The target is a DUF7661 domain-containing protein from Gammaproteobacteria, and the sequence shown may be just one domain of it.

Target sequence: MSSSMKVNVFGKIMLAECKDGIWTLYIDSETSIKRPIRDFVVPPFLDEDELLTYLDDMYHEHATATHPNVFRIE

Starting minibinder, 84 residues: NLSKAEKRKRLKYYKNILEWLVELFEAAGLLTEEARKEMEEMIAELQKAYDNKGASSKEMEEVLEKADKVFQKYSRIYLKAMSQ

Predicted complex (target, then binder):
Amino acid sequence: MSSSMKVNVFGKIMLAECKDGIWTLYIDSETSIKRPIRDFVVPPFLDEDELLTYLDDMYHEHATATHPNVFRIE
Amino acid sequence: NLSKAEKRKRLKYYKNILEWLVELFEAAGLLTEEARKEMEEMIAELQKAYDNKGASSKEMEEVLEKADKVFQKYSRIYLKAMSQ
Repeated sequence: MSSSMKVNVFGKIMLAECKDGIWTLYIDSETSIKRPIRDFVVPPFLDEDELLTYLDDMYHEHATATHPNVFRIE
Repeated sequence: NLSKAEKRKRLKYYKNILEWLVELFEAAGLLTEEARKEMEEMIAELQKAYDNKGASSKEMEEVLEKADKVFQKYSRIYLKAMSQ
């Protein structure tokens, strides 16, 4: 079973796909080409709410007044 | 504001994350004695708080705040090392 969700990470749009219990993150760029995030490893055991918390924690320095949090778009 | 049940879930989350982070540090050759001690002590604190079914919301909040600081510290060290 696979699933996906689109998330707003402090203004940056990411697609999170879960396949066989493993998360893969992509940057949803304006050029329509998905770019996988390779700079760090996502813990494979996270549920959706935990993934949002993890992204908030990992990218917290990117928070701004106009983009203060991480949330699921859809 | 998180319920007590949600705080207990967050205790387990940080414990699992820090255990995983220790493994990443070891595999990357970054695990000093000091880093191991700090992260493992935090893991033990998280487990103790999780096992205490009578823990107050405030007790859990204090442990969670400490865990967040430890996680932020070591995750930033890891990311910097991997970006080299």

The site combines the target's loop residues R38 to V41 and P43 to L46 with its helical residues E50, T53, Y54, D57, M58 and E61. Every structure here is predicted, and every binding outcome is inferred from those models rather than measured.

All edits are to the binder, and each variant is compared with the parent sequence, the best design so far. That is initially the starting design, which has no reliable placement on the target.

Problem: What does M82I, near the end of helix 3, do?

Solution: Predicted binding is about the same. Neither flexible methionine nor branched isoleucine yields a trustworthy pose, so there are no contacts to interpret. M82 stays.

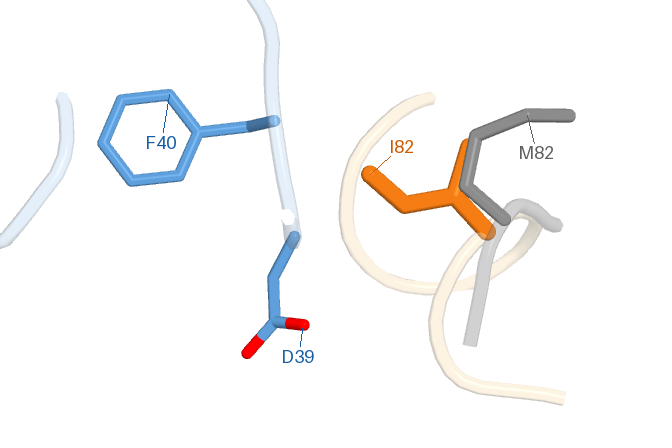
M82I near target D39 and F40, with the old side chain gray, the new one orange and target residues blue. Dashes in these pictures mark polar contacts in a single prediction; the discussion ignores those that don't recur across predictions.

Problem: How does F71R, in helix 3, fare?

Solution: It leaves predicted binding essentially unchanged. With a positive charge replacing the aromatic ring, the binder's placement remains uncertain, and the edit is dropped.

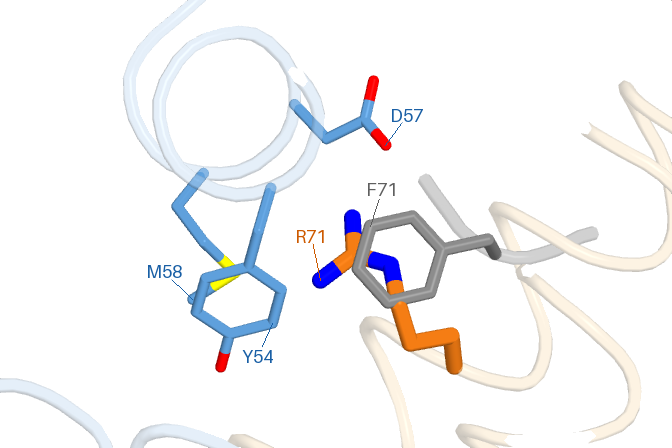
F71R with target Y54, D57 and M58.

Problem: What about K9Q in helix 1 together with F71Y?

Solution: Predicted binding is weaker. One edit removes a charge and the other adds a hydroxyl, but without a dependable pose, contacts cannot explain the decline. Neither is kept.

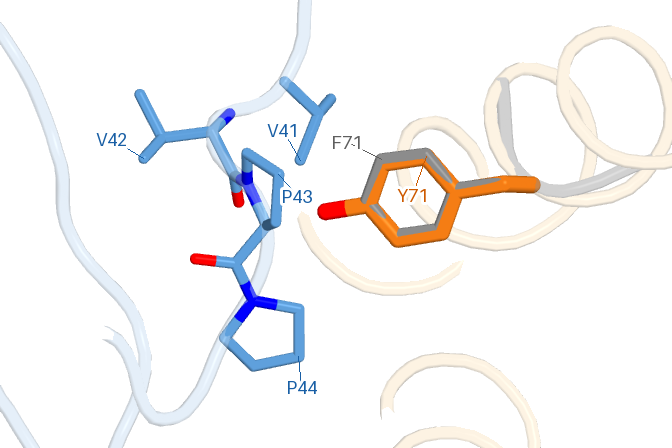
F71Y with target V41 to P44, the old binder laid onto the new pose.

Problem: What happens with F71M?

Solution: Predicted binding is far stronger, and this variant becomes the parent sequence. The binder now docks confidently, with M71 against the target's Y54 and D57. A flexible, uncharged chain probably fits here in a way that rigid rings and charged arginine do not.

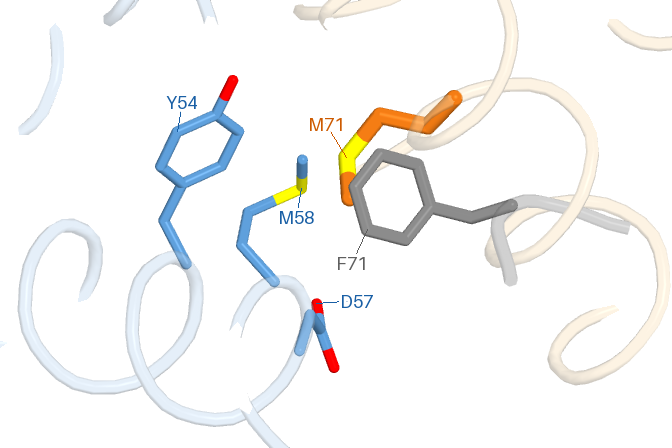
F71M with target Y54, D57 and M58.

Problem: What does Y13L do in helix 1?

Solution: It makes predicted binding far weaker, so Y13 stays. Tyrosine rests against the target's E50 and T53 and hydrogen-bonds to D57 and the Y54 backbone. Leucine retains only E50, which suggests it lacks the reach. New contacts elsewhere, including binder R10 with target D57, do not compensate.

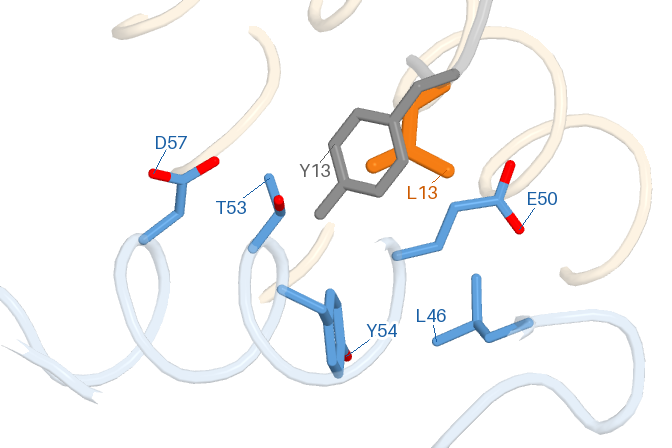
Y13L with target L46, E50, T53, Y54 and D57.

Problem: How do D68F and R76Y, both in helix 3, fare together?

Solution: Predicted binding is far weaker, and both are discarded. In the parent sequence, D68 lies against target D57, while R76 touches target F40 and M58 and hydrogen-bonds to the M58 backbone. With two new rings the pose becomes unreliable, though neither edit can be blamed individually.

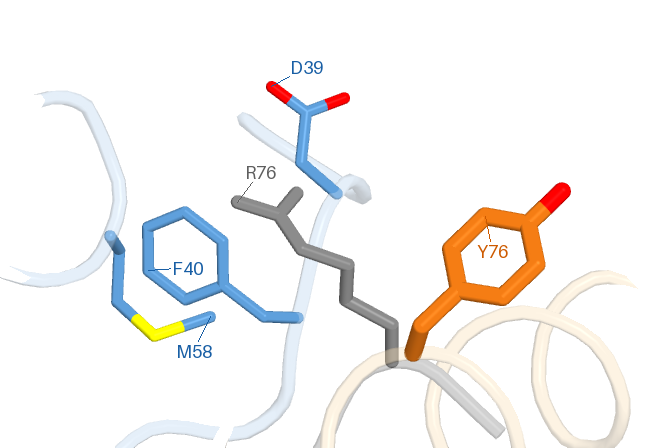
R76Y with target D39, F40 and M58, the variant laid onto the earlier design's pose.

Problem: What is the effect of Y13F?

Solution: Predicted binding holds about level, and the parent sequence stands. Phenylalanine gives up the hydrogen bonds but lies against the target's E50, T53 and Y54. Set beside the leucine result, this suggests that the ring matters more than the hydroxyl.

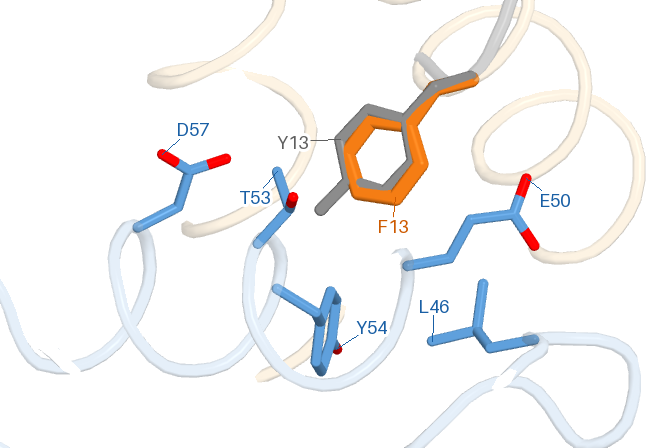
Y13F with target L46, E50, T53, Y54 and D57.

Problem: What comes of W20L, in helix 1?

Solution: Predicted binding becomes far weaker, so the edit is dropped. Tryptophan spreads across the target loop from V41 to F45, whereas the leucine variant has no dependable placement. Prolines and phenylalanine pair well with aromatic faces, and leucine probably offers this loop too little surface.

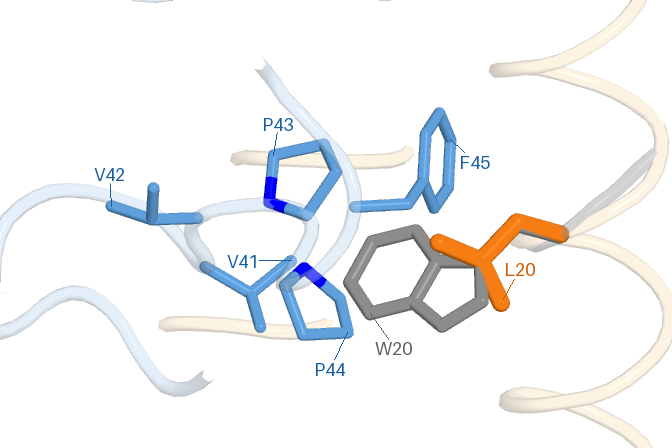
W20L with target V41 to F45, the variant laid onto the earlier design's pose.

Problem: What if helix 3 takes both Q72R and S75L?

Solution: The pair gives far weaker predicted binding and is rejected. R72 preserves glutamine's hydrogen bond to the target's D57 backbone but loses contact with M58. L75 touches target Y54 and M58, giving up serine's hydrogen bonds to Y54 and the V41 backbone. Losing that small polar anchor may be costly, but the variant does not separate the edits.

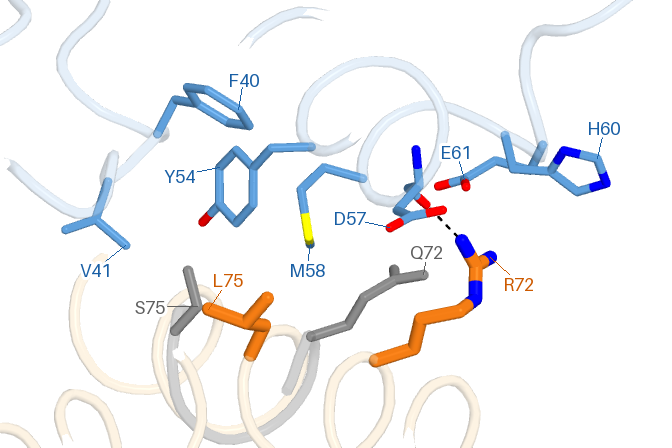
S75L and Q72R with target residues including V41, Y54, D57 and M58.

Problem: How does L24F, in helix 1, compare?

Solution: Predicted binding is weaker, and L24 remains. Leucine sits against target V41, which the larger phenylalanine only grazes. Binder S75 also loses a hydrogen bond to that valine's backbone, and binder R76 leaves target F40, so the ring may unsettle the fit along the loop.

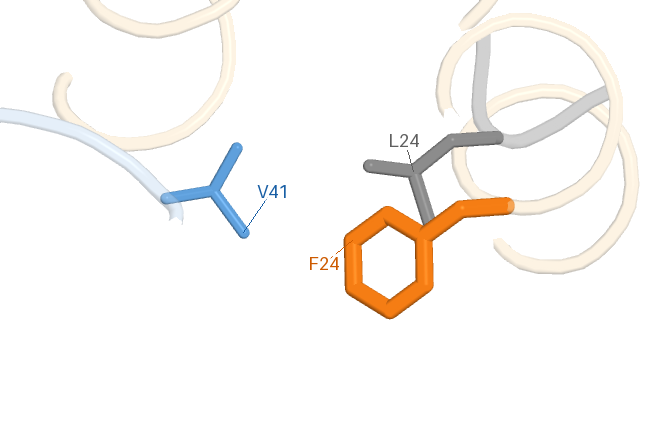
L24F with target V41.

Problem: What does L79V do in helix 3?

Solution: Predicted binding is stronger, and V79 joins the parent sequence. Both side chains contact the target's R38, D39, F40 and V41, so the contacts alone do not explain the gain. The shorter valine may simply sit more comfortably against the loop.

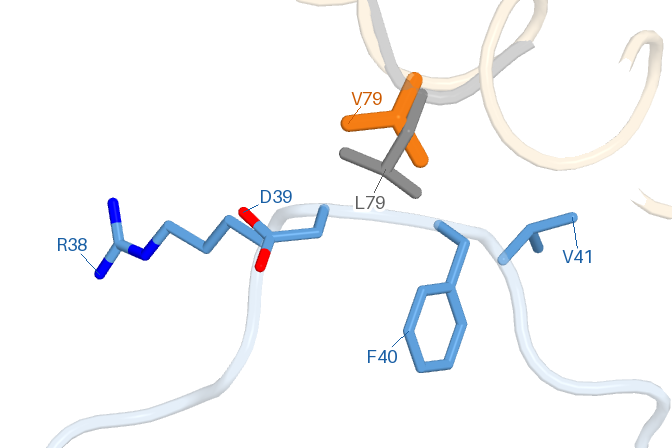
L79V with target R38 to V41.

Problem: How does Y13I fare?

Solution: Far weaker predicted binding rules it out. Of tyrosine's target partners, E50, T53, Y54 and D57, isoleucine keeps only E50. Binder M71 also comes away from target Y54 and D57. A short, branched chain apparently cannot stand in for the ring.

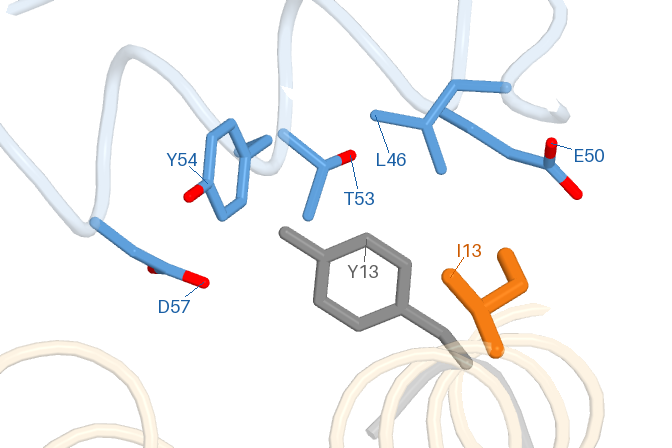
Y13I with target L46, E50, T53, Y54 and D57.

Problem: What about Y78S, in helix 3?

Solution: The edit weakens predicted binding and is set aside. Both residues touch target V41, although serine presumably covers less of its hydrophobic surface. Farther away, binder Y14 stops packing against target D57.

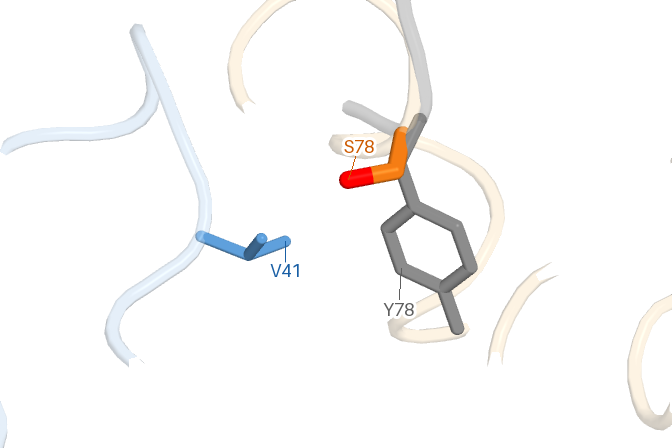
Y78S with target V41.

Problem: What follows from L21P, in helix 1?

Solution: Predicted binding is far weaker, so L21 stays. Leucine only brushes target V41, yet the variant can no longer be placed with confidence. The likely cause is structural, since proline lacks the backbone hydrogen-bond donor a helix uses and tends to kink it.

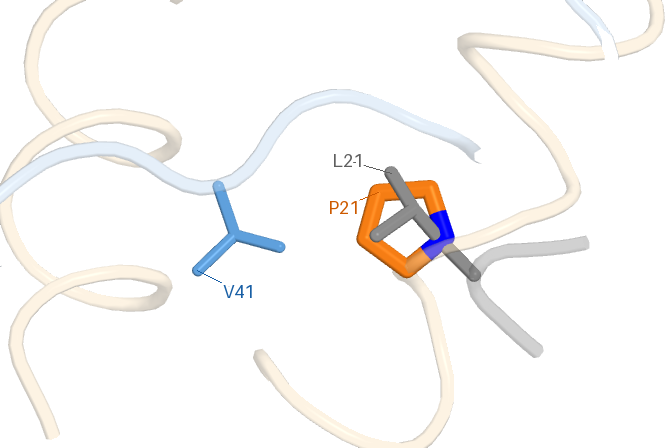
L21P with target V41.

Problem: What does Y13L do now that the parent sequence carries V79?

Solution: Predicted binding is weaker here too, and tyrosine is retained. Leucine touches the target's E50 and T53 but loses the Y54 packing and the hydrogen bonds. A new salt bridge from binder R10 to target D57 apparently cannot make up for the missing ring.

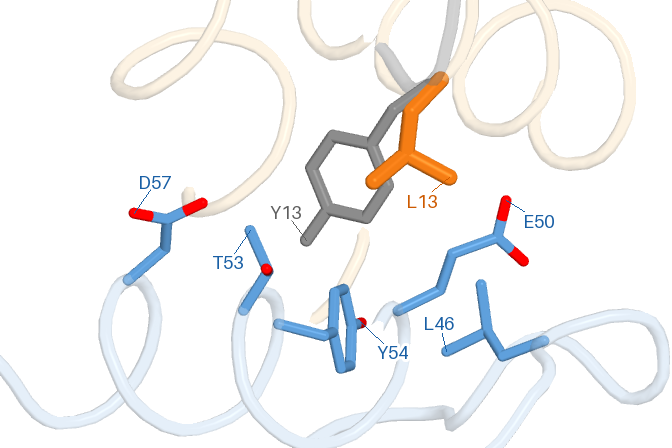
Y13L with target L46, E50, T53, Y54 and D57.

Problem: What is the effect of D68A?

Solution: Predicted binding hardly moves, and the edit is not carried forward. D68 puts a negative charge beside the target's equally negative D57. Alanine removes that charge but scarcely reaches D57, so reduced repulsion and lost packing may cancel.

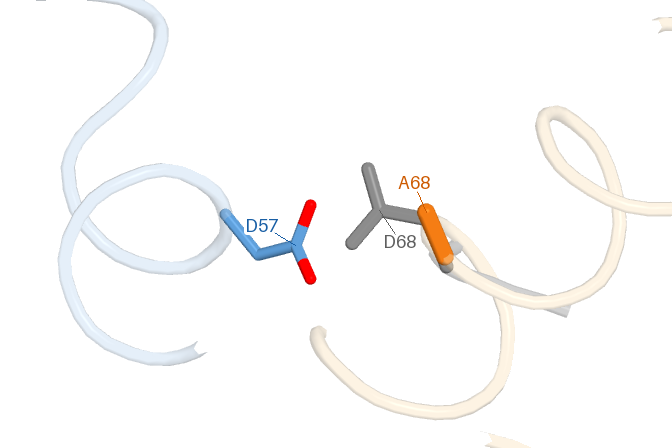
D68A with target D57.

Problem: How do W20Y and D68I fare together?

Solution: Predicted binding is stronger, and both enter the parent sequence. Y20 keeps an aromatic face on the target's V41, P43, P44 and F45, losing V42. I68 packs against target D57 without aspartate's like charge. Meanwhile, binder Y13 trades its hydrogen bond to target D57 for one to the E50 backbone, and binder L21 settles against target V41. Either edit, or both, could account for the gain.

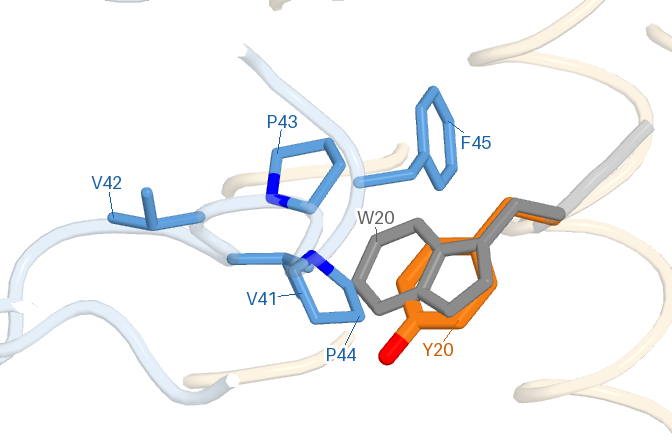
W20Y with target V41 to F45.

That variant is the best overall. It carries W20Y, D68I, F71M and L79V, with a confidently modelled interface and far stronger predicted binding than the start.

Final sequence: NLSKAEKRKRLKYYKNILEYLVELFEAAGLLTEEARKEMEEMIAELQKAYDNKGASSKEMEEVLEKAIKVMQKYSRIYVKAMSQ

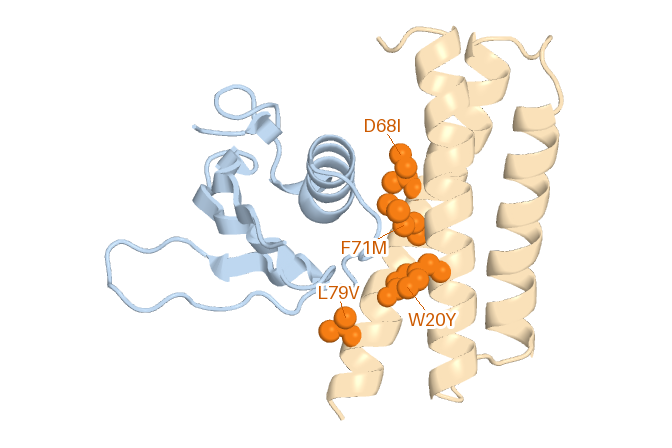
The final complex, with the target pale blue, the binder pale orange and side chains that differ from the start as orange spheres.

On binder helix 1, the predictions favor two aromatic residues: tyrosine or phenylalanine at 13, against the target's E50 and T53, and tyrosine or tryptophan at 20, over the target loop around P43 to F45. Around target V41, they favor leucines at binder positions 21 and 24, tyrosine at 78 and a compact valine at 79.

Where helix 3 meets the target's Y54 and D57, the models prefer flexible methionine at 71. Uncharged isoleucine at 68 also looks suitable, though it appears only in a paired edit. The best design keeps polar partners as well: binder Q72, S75 and R76 hydrogen-bond to the target backbone, and R76 forms a salt bridge with target E61.

The predictions argue against aliphatic replacements for the rings at binder positions 13 and 20, proline at 21, phenylalanine at 24, a ring or arginine at 71, and serine at 78. They also disfavor the bulkier pairs D68F with R76Y and Q72R with S75L.